Changing a nanobody against an LprI-like domain

A methionine, with a flexible, greasy side chain, sits among charged and polar neighbours on a helical face of the target, the lysozyme inhibitor LprI-like N-terminal domain-containing protein from Dyella halodurans. The binder is a nanobody of 125 residues. Every structure and outcome here is an in silico prediction, with binding judged from a model's scoring of the interface and never measured.

Target sequence: MQATAAPPTHDYANQYDNCLTNAGGINNGTVEACSSSVDAEVKREMNATYGRLHARLKAQSPGDADKLEDTQMAWLAYRNGQCSLATTYVGSPMHGYCPMMLNIQRLEDLREMAGQ

Starting nanobody: QVQLVESGGGSVQAGGSLRLSCVASGDTDSIYAMGWFRQAPGKEREGVAALLRKSRATYYADSVKGRFTVSLDNAKNTVYLQMNSLKPEDTALYYCAADTRPGPMIYEPGDMDYWGQGTQVTVSA

Numbering runs sequentially along each chain rather than following an antibody scheme. At the start, the binder's CDR2 loop lies against the target's methionine, Met73, and the acidic Asp66, Glu69 and Asp70. CDR3 covers the target's Lys43, Met46, Asn47 and Tyr50, while CDR1 reaches its His54. All changes are in the binder, and each variant is built on and compared with the running best, initially the starting design.

With p.Lys54Tyr and p.Pro104Gln, predicted affinity falls sharply. Binder Lys54 had a salt bridge to target Asp66, and Pro104 nestled among the target's Met46, Asn47, Tyr50 and Gln72, hydrogen-bonding to Gln72 through its backbone. The variant has no reliable pose. Losing either the charge or the rigid ring could be responsible.

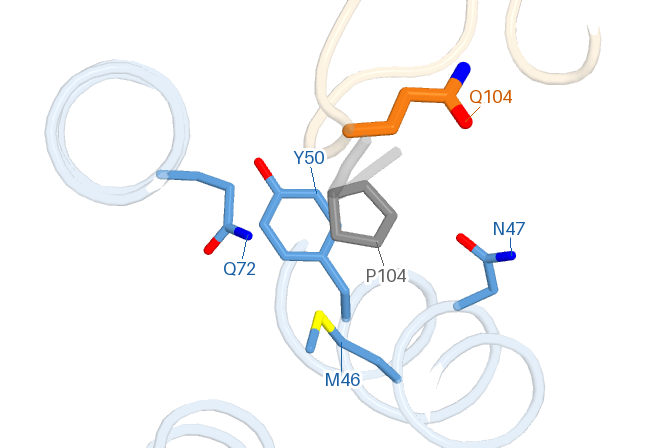
The p.Pro104Gln change, laid onto the earlier pose near Met46, Asn47, Tyr50 and Gln72, with the old side chain gray, the new one orange and target residues blue. The close-ups each come from a single predicted structure, whose polar contacts are dashed; the discussion ignores those that don't recur across predictions.

Combining p.Tyr32Asn, p.Gly103His and p.Asp111Val leaves predicted affinity about level. In CDR1, Tyr32 rested on target His54 and Glu69, whereas asparagine only grazes Glu69. In CDR3, His103 brushes target Asn47 and Tyr50, and Val111 gives up a faint contact with Asn47. Opposing effects could be cancelling, and nothing is kept.

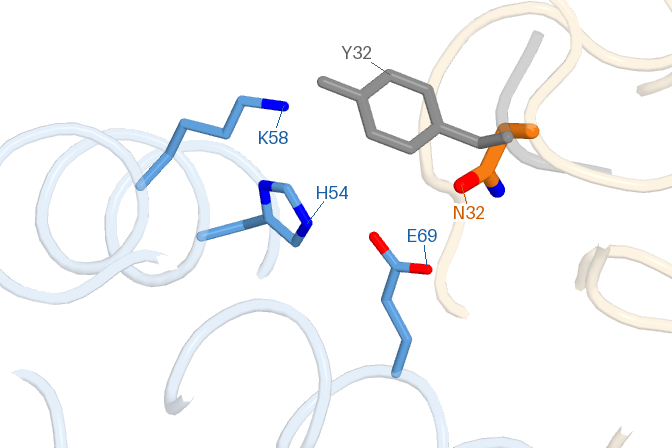
The p.Tyr32Asn change beside target His54, Lys58 and Glu69.

On its own, p.Gly103Ser gives a predicted gain and is carried forward. Serine, like glycine before it, only skims target Tyr50, so the contacts do not explain the result. It may restrain the flexible CDR3 backbone.

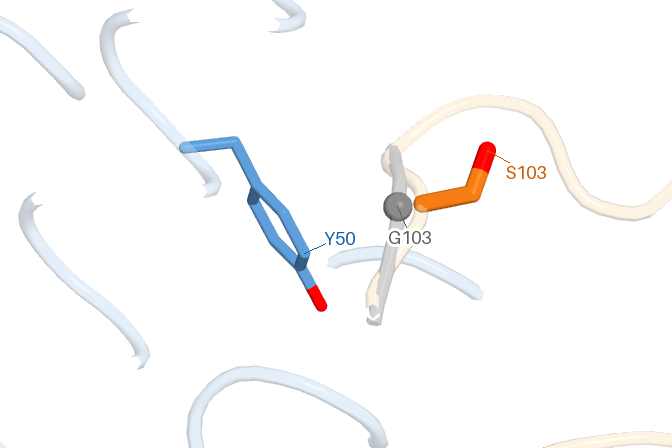
The p.Gly103Ser change beside target Tyr50.

Applied alone, p.Tyr32Asn underperforms badly in silico. In the running best, Tyr32 leans on target His54 and hydrogen-bonds to Lys58; with asparagine, no dependable pose emerges. The long aromatic side chain seems to matter here, although the earlier combination tolerated its loss. A change's effect can depend on its company.

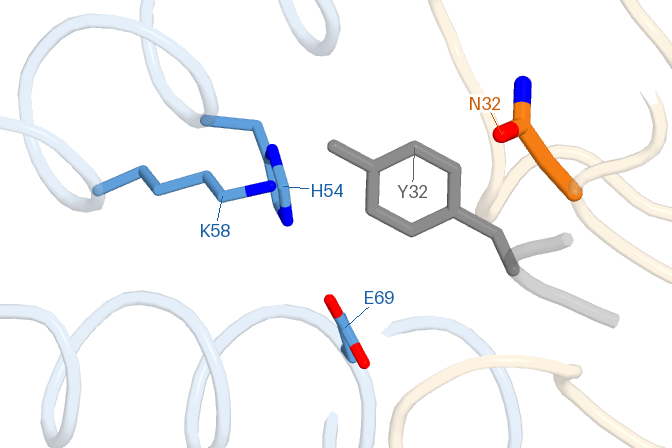
The p.Tyr32Asn change with target His54, Lys58 and Glu69.

The set p.Ala50Gly, p.Ser55Asn and p.Ser103Ile brings a large predicted loss. Binder Ala50 and Ser103 were only in light contact with target Met73 and Tyr50, respectively, while Ser55 hydrogen-bonded to target Asp70. Disturbing that bond is a plausible cause, but the pose is uncertain and no change is isolated.

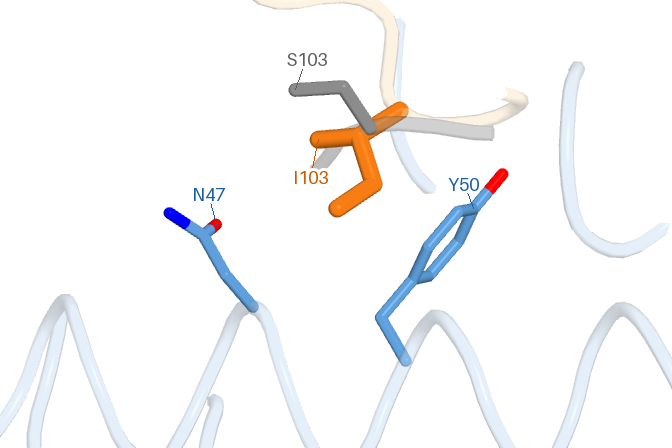
The p.Ser103Ile change near target Asn47 and Tyr50.

A variant carrying p.Ser55Asn, p.Tyr59Trp and p.Met105Val is far inferior by the score. Besides the Ser55 bond, it alters Tyr59 in CDR2, which lay on target Met73 and Ala77 and hydrogen-bonded to Asn80, and Met105 in CDR3, which rested on target Met46. Again the model cannot place the binder with confidence. Asn55 is shared with the previous variant, which makes it a suspect without proving anything.

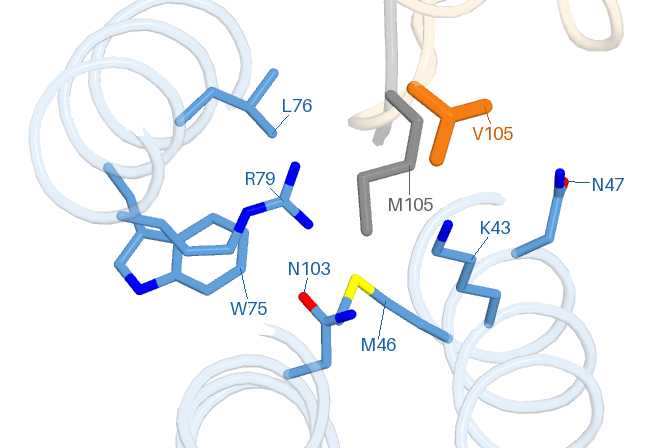
The p.Met105Val change, laid onto the earlier pose near target Lys43, Met46, Leu76 and Arg79.

Predicted affinity holds steady with p.Ser103Arg. The long, charged arginine merely brushes target Asn47 and Tyr50, suggesting that this position has room but offers little to grip. Serine stays.

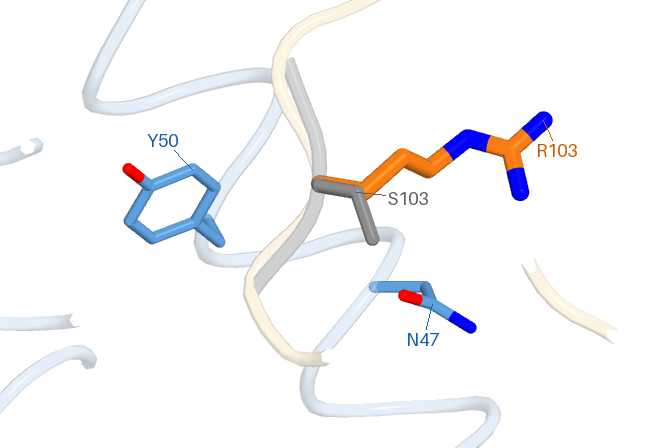
The p.Ser103Arg change beside target Asn47 and Tyr50.

Together, p.Tyr32Lys and p.Ala57Gly cause a steep predicted loss. The tyrosine's contacts with target His54 and Lys58 go, as does the alanine's light touch on Asp70 and Met73, and no convincing pose remains. A lysine might be repelled by target Lys58, and a glycine might loosen CDR2.

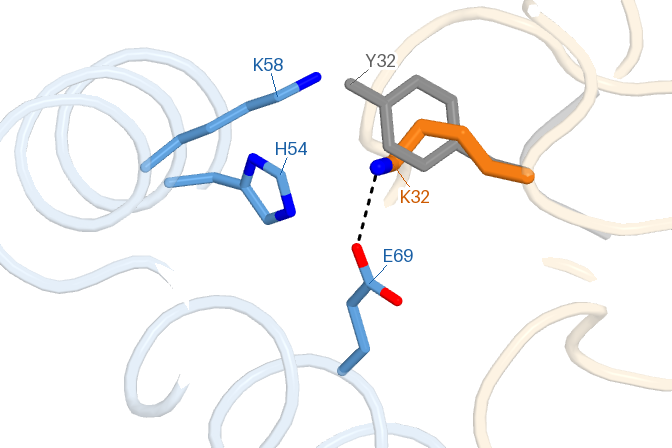
The p.Tyr32Lys change near target His54, Lys58 and Glu69.

With p.Met105Leu and p.Asp111Glu, predicted affinity rises strongly. Leucine keeps the methionine's contact with target Met46 and adds one with Lys43, whose long hydrocarbon stem can suit a nonpolar partner. Glutamate, one carbon longer than aspartate, turns a marginal contact with target Asn47 into a hydrogen bond. Either or both may drive the gain, and both join the running best.

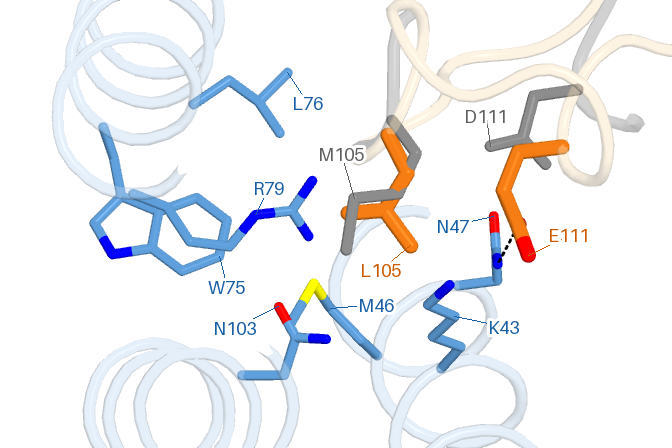
The p.Met105Leu and p.Asp111Glu changes with target residues including Lys43, Met46 and Asn47.

The trio p.Ala50Pro, p.Arg53Ala and p.Asp99Ile outperforms the running best in silico and is kept. Pro50 in CDR2 just reaches target Met73, while positions 53 in CDR2 and 99 in CDR3 make no lasting target contact before or after. So little contact hardly explains the gain, which may come from how the loops are shaped.

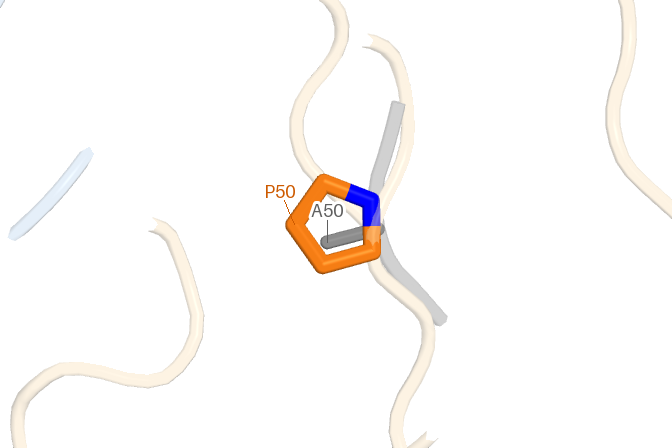
The p.Ala50Pro change, with no target residue close enough to draw.

Pairing p.Leu52Phe with p.Tyr107Phe lowers predicted affinity. Phe52 in CDR2 lies on target Glu69 and Met73, as leucine did, while Phe107 in CDR3 keeps only the Asn80 half of a faint contact with target Leu76 and Asn80. Binder Ser55 switches from target Asp70 to Glu69, and Leu105 leaves Met46, although Tyr59 gains Met73. The bulkier ring at 52 may nudge the binder out of register.

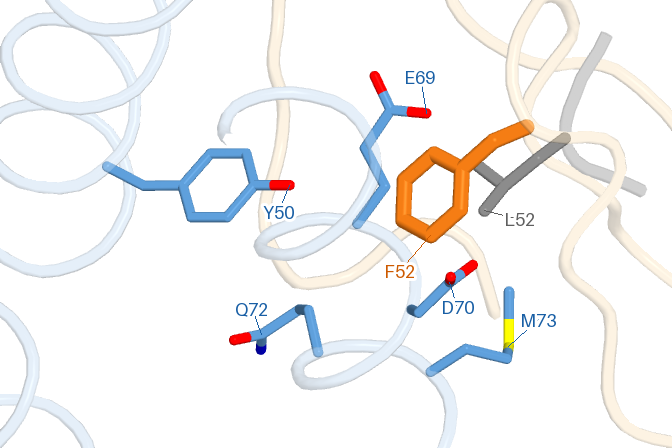
The p.Leu52Phe change among target Tyr50, Glu69, Asp70, Gln72 and Met73.

The single change p.Ser55Gly is inferior by the score. Without its hydroxyl, this residue loses the hydrogen bond to target Asp70. Binder Leu52 and Lys54 also stop resting on target Glu69 and Asp66, and Tyr32 trades its current bond to target Tyr50 for one to Glu69. New contacts from binder Arg56 to Asp66 do not compensate. The serine appears to hold CDR2 in place.

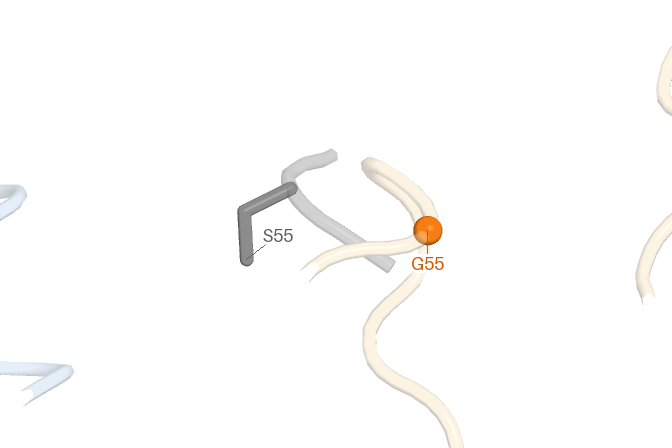
The p.Ser55Gly change, with the old binder laid onto the new pose and no target residue close enough to draw.

A predicted loss follows p.Leu52Pro and p.Thr58Ser. Proline retains target Met73 but no longer reaches Glu69, and Ser58 loses the threonine's slight contact with Met73. Binder Ser55 lets go of target Asp70, and Tyr32 again shifts its bond from Tyr50 to Glu69. The smaller side chains probably fill this surface less well.

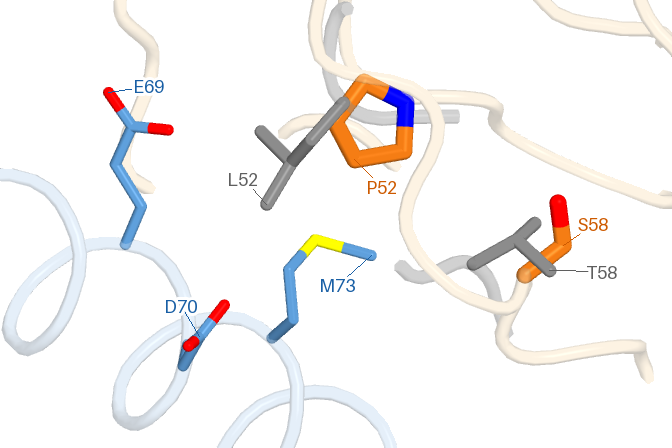
The p.Leu52Pro and p.Thr58Ser changes near target Glu69, Asp70 and Met73.

Under p.Arg56Lys, p.Pro102Arg and p.Leu105Asn, predicted affinity falls a long way. Position 56 stays clear of the target. In CDR3, Pro102 sat on target Tyr50 and His54; arginine hydrogen-bonds to His54 but leaves Tyr50 and brings its positive charge near target Lys58. Polar Asn105 abandons target Lys43 and Met46 for Leu76. Binder Ser55, Arg101 and Glu108 also lose their links to target Asp70, Asn47 and Arg79, respectively. Charge repulsion and poorer nonpolar contact may both contribute.

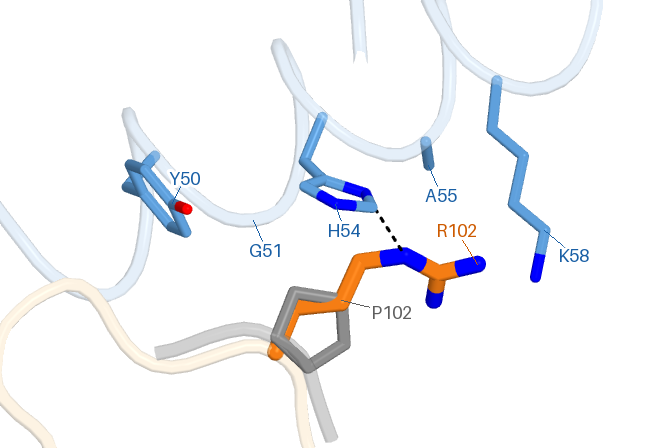
The p.Pro102Arg change with target Tyr50, His54, Ala55 and Lys58.

The variant with p.Lys54Tyr and p.Arg101Tyr underperforms in silico. Tyr54 makes no stable contact where lysine paired with target Asp66, and Tyr101 in CDR3 only grazes target Asn47, to which arginine hydrogen-bonded. Binder Ser55 loses target Asp70, though Tyr59 gains Met73 and Ala74. Both variants with Tyr54 fare poorly, consistent with a useful salt bridge, but neither tests it alone.

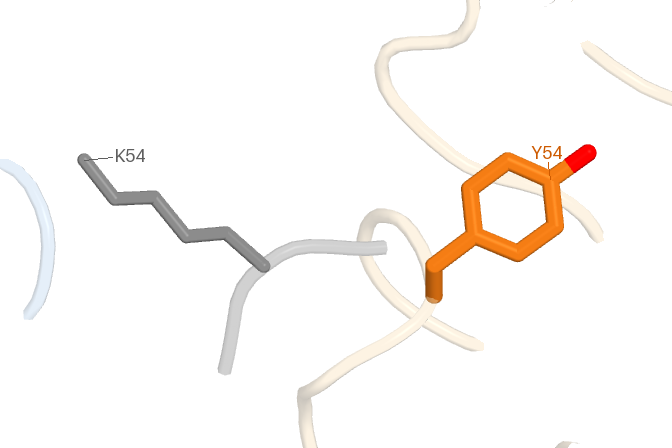
The p.Lys54Tyr change, with the old binder laid onto the new pose and no target residue close enough to draw.

Introducing p.Thr58Trp and p.Tyr59Asn produces a large predicted loss. Trp58 spreads over target Glu69 and Met73, but Asn59 scarcely reaches Met73 and Ala77, whereas tyrosine rested on Ala77 and Asn80. Binder Tyr32 and Leu52 no longer lie against Glu69, and Tyr32 swaps its Tyr50 bond for one to Glu69. Even new salt bridges from binder Arg56 to target Glu69 and Asp70 do not rescue it, so added contacts need not mean a better fit.

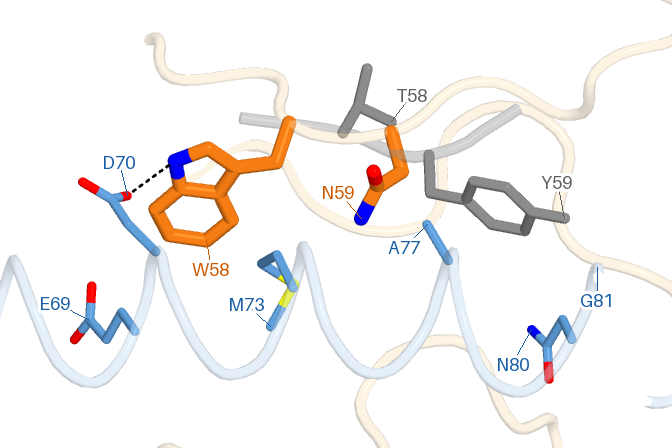
The p.Thr58Trp and p.Tyr59Asn changes near target Glu69, Met73, Ala77 and Asn80.

The best design overall carries p.Ala50Pro, p.Arg53Ala, p.Asp99Ile, p.Gly103Ser, p.Met105Leu and p.Asp111Glu. It is far superior to the start by the score, and its interface is modelled with confidence.

Final nanobody: QVQLVESGGGSVQAGGSLRLSCVASGDTDSIYAMGWFRQAPGKEREGVAPLLAKSRATYYADSVKGRFTVSLDNAKNTVYLQMNSLKPEDTALYYCAAITRPSPLIYEPGEMDYWGQGTQVTVSA

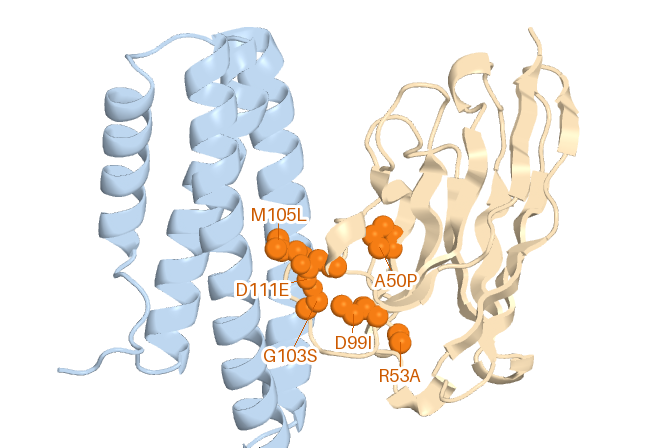
The whole final complex, with the target pale blue, the binder pale orange and side chains that differ from the start as orange spheres.

The predictions favor a binder that covers this target's nonpolar patches with moderately sized side chains: Leu52 and Ile106 on target Met73, Leu105 on target Lys43 and Met46, and Pro102 and Pro104 around target Tyr50. They favor tyrosines at binder position 32, bonding to target Tyr50, and at 59, resting on target Ala77 and Asn80. Polar partners complete the interface: binder Ser55 for target Asp70, Lys54 for Asp66, Glu108 for Lys43 and Arg79, and Arg101 and Glu111 for Asn47. At binder position 103, serine beats glycine in silico and arginine adds nothing.

The clearest changes to avoid, each tested alone, are removing the Ser55 hydroxyl and shrinking Tyr32 to asparagine. More tentatively, since the evidence comes from combinations, the predictions disfavor positive charge near target Lys58, a polar residue at binder position 105, replacing Lys54 or either CDR3 proline, and resizing the side chains at 52, 58 and 59.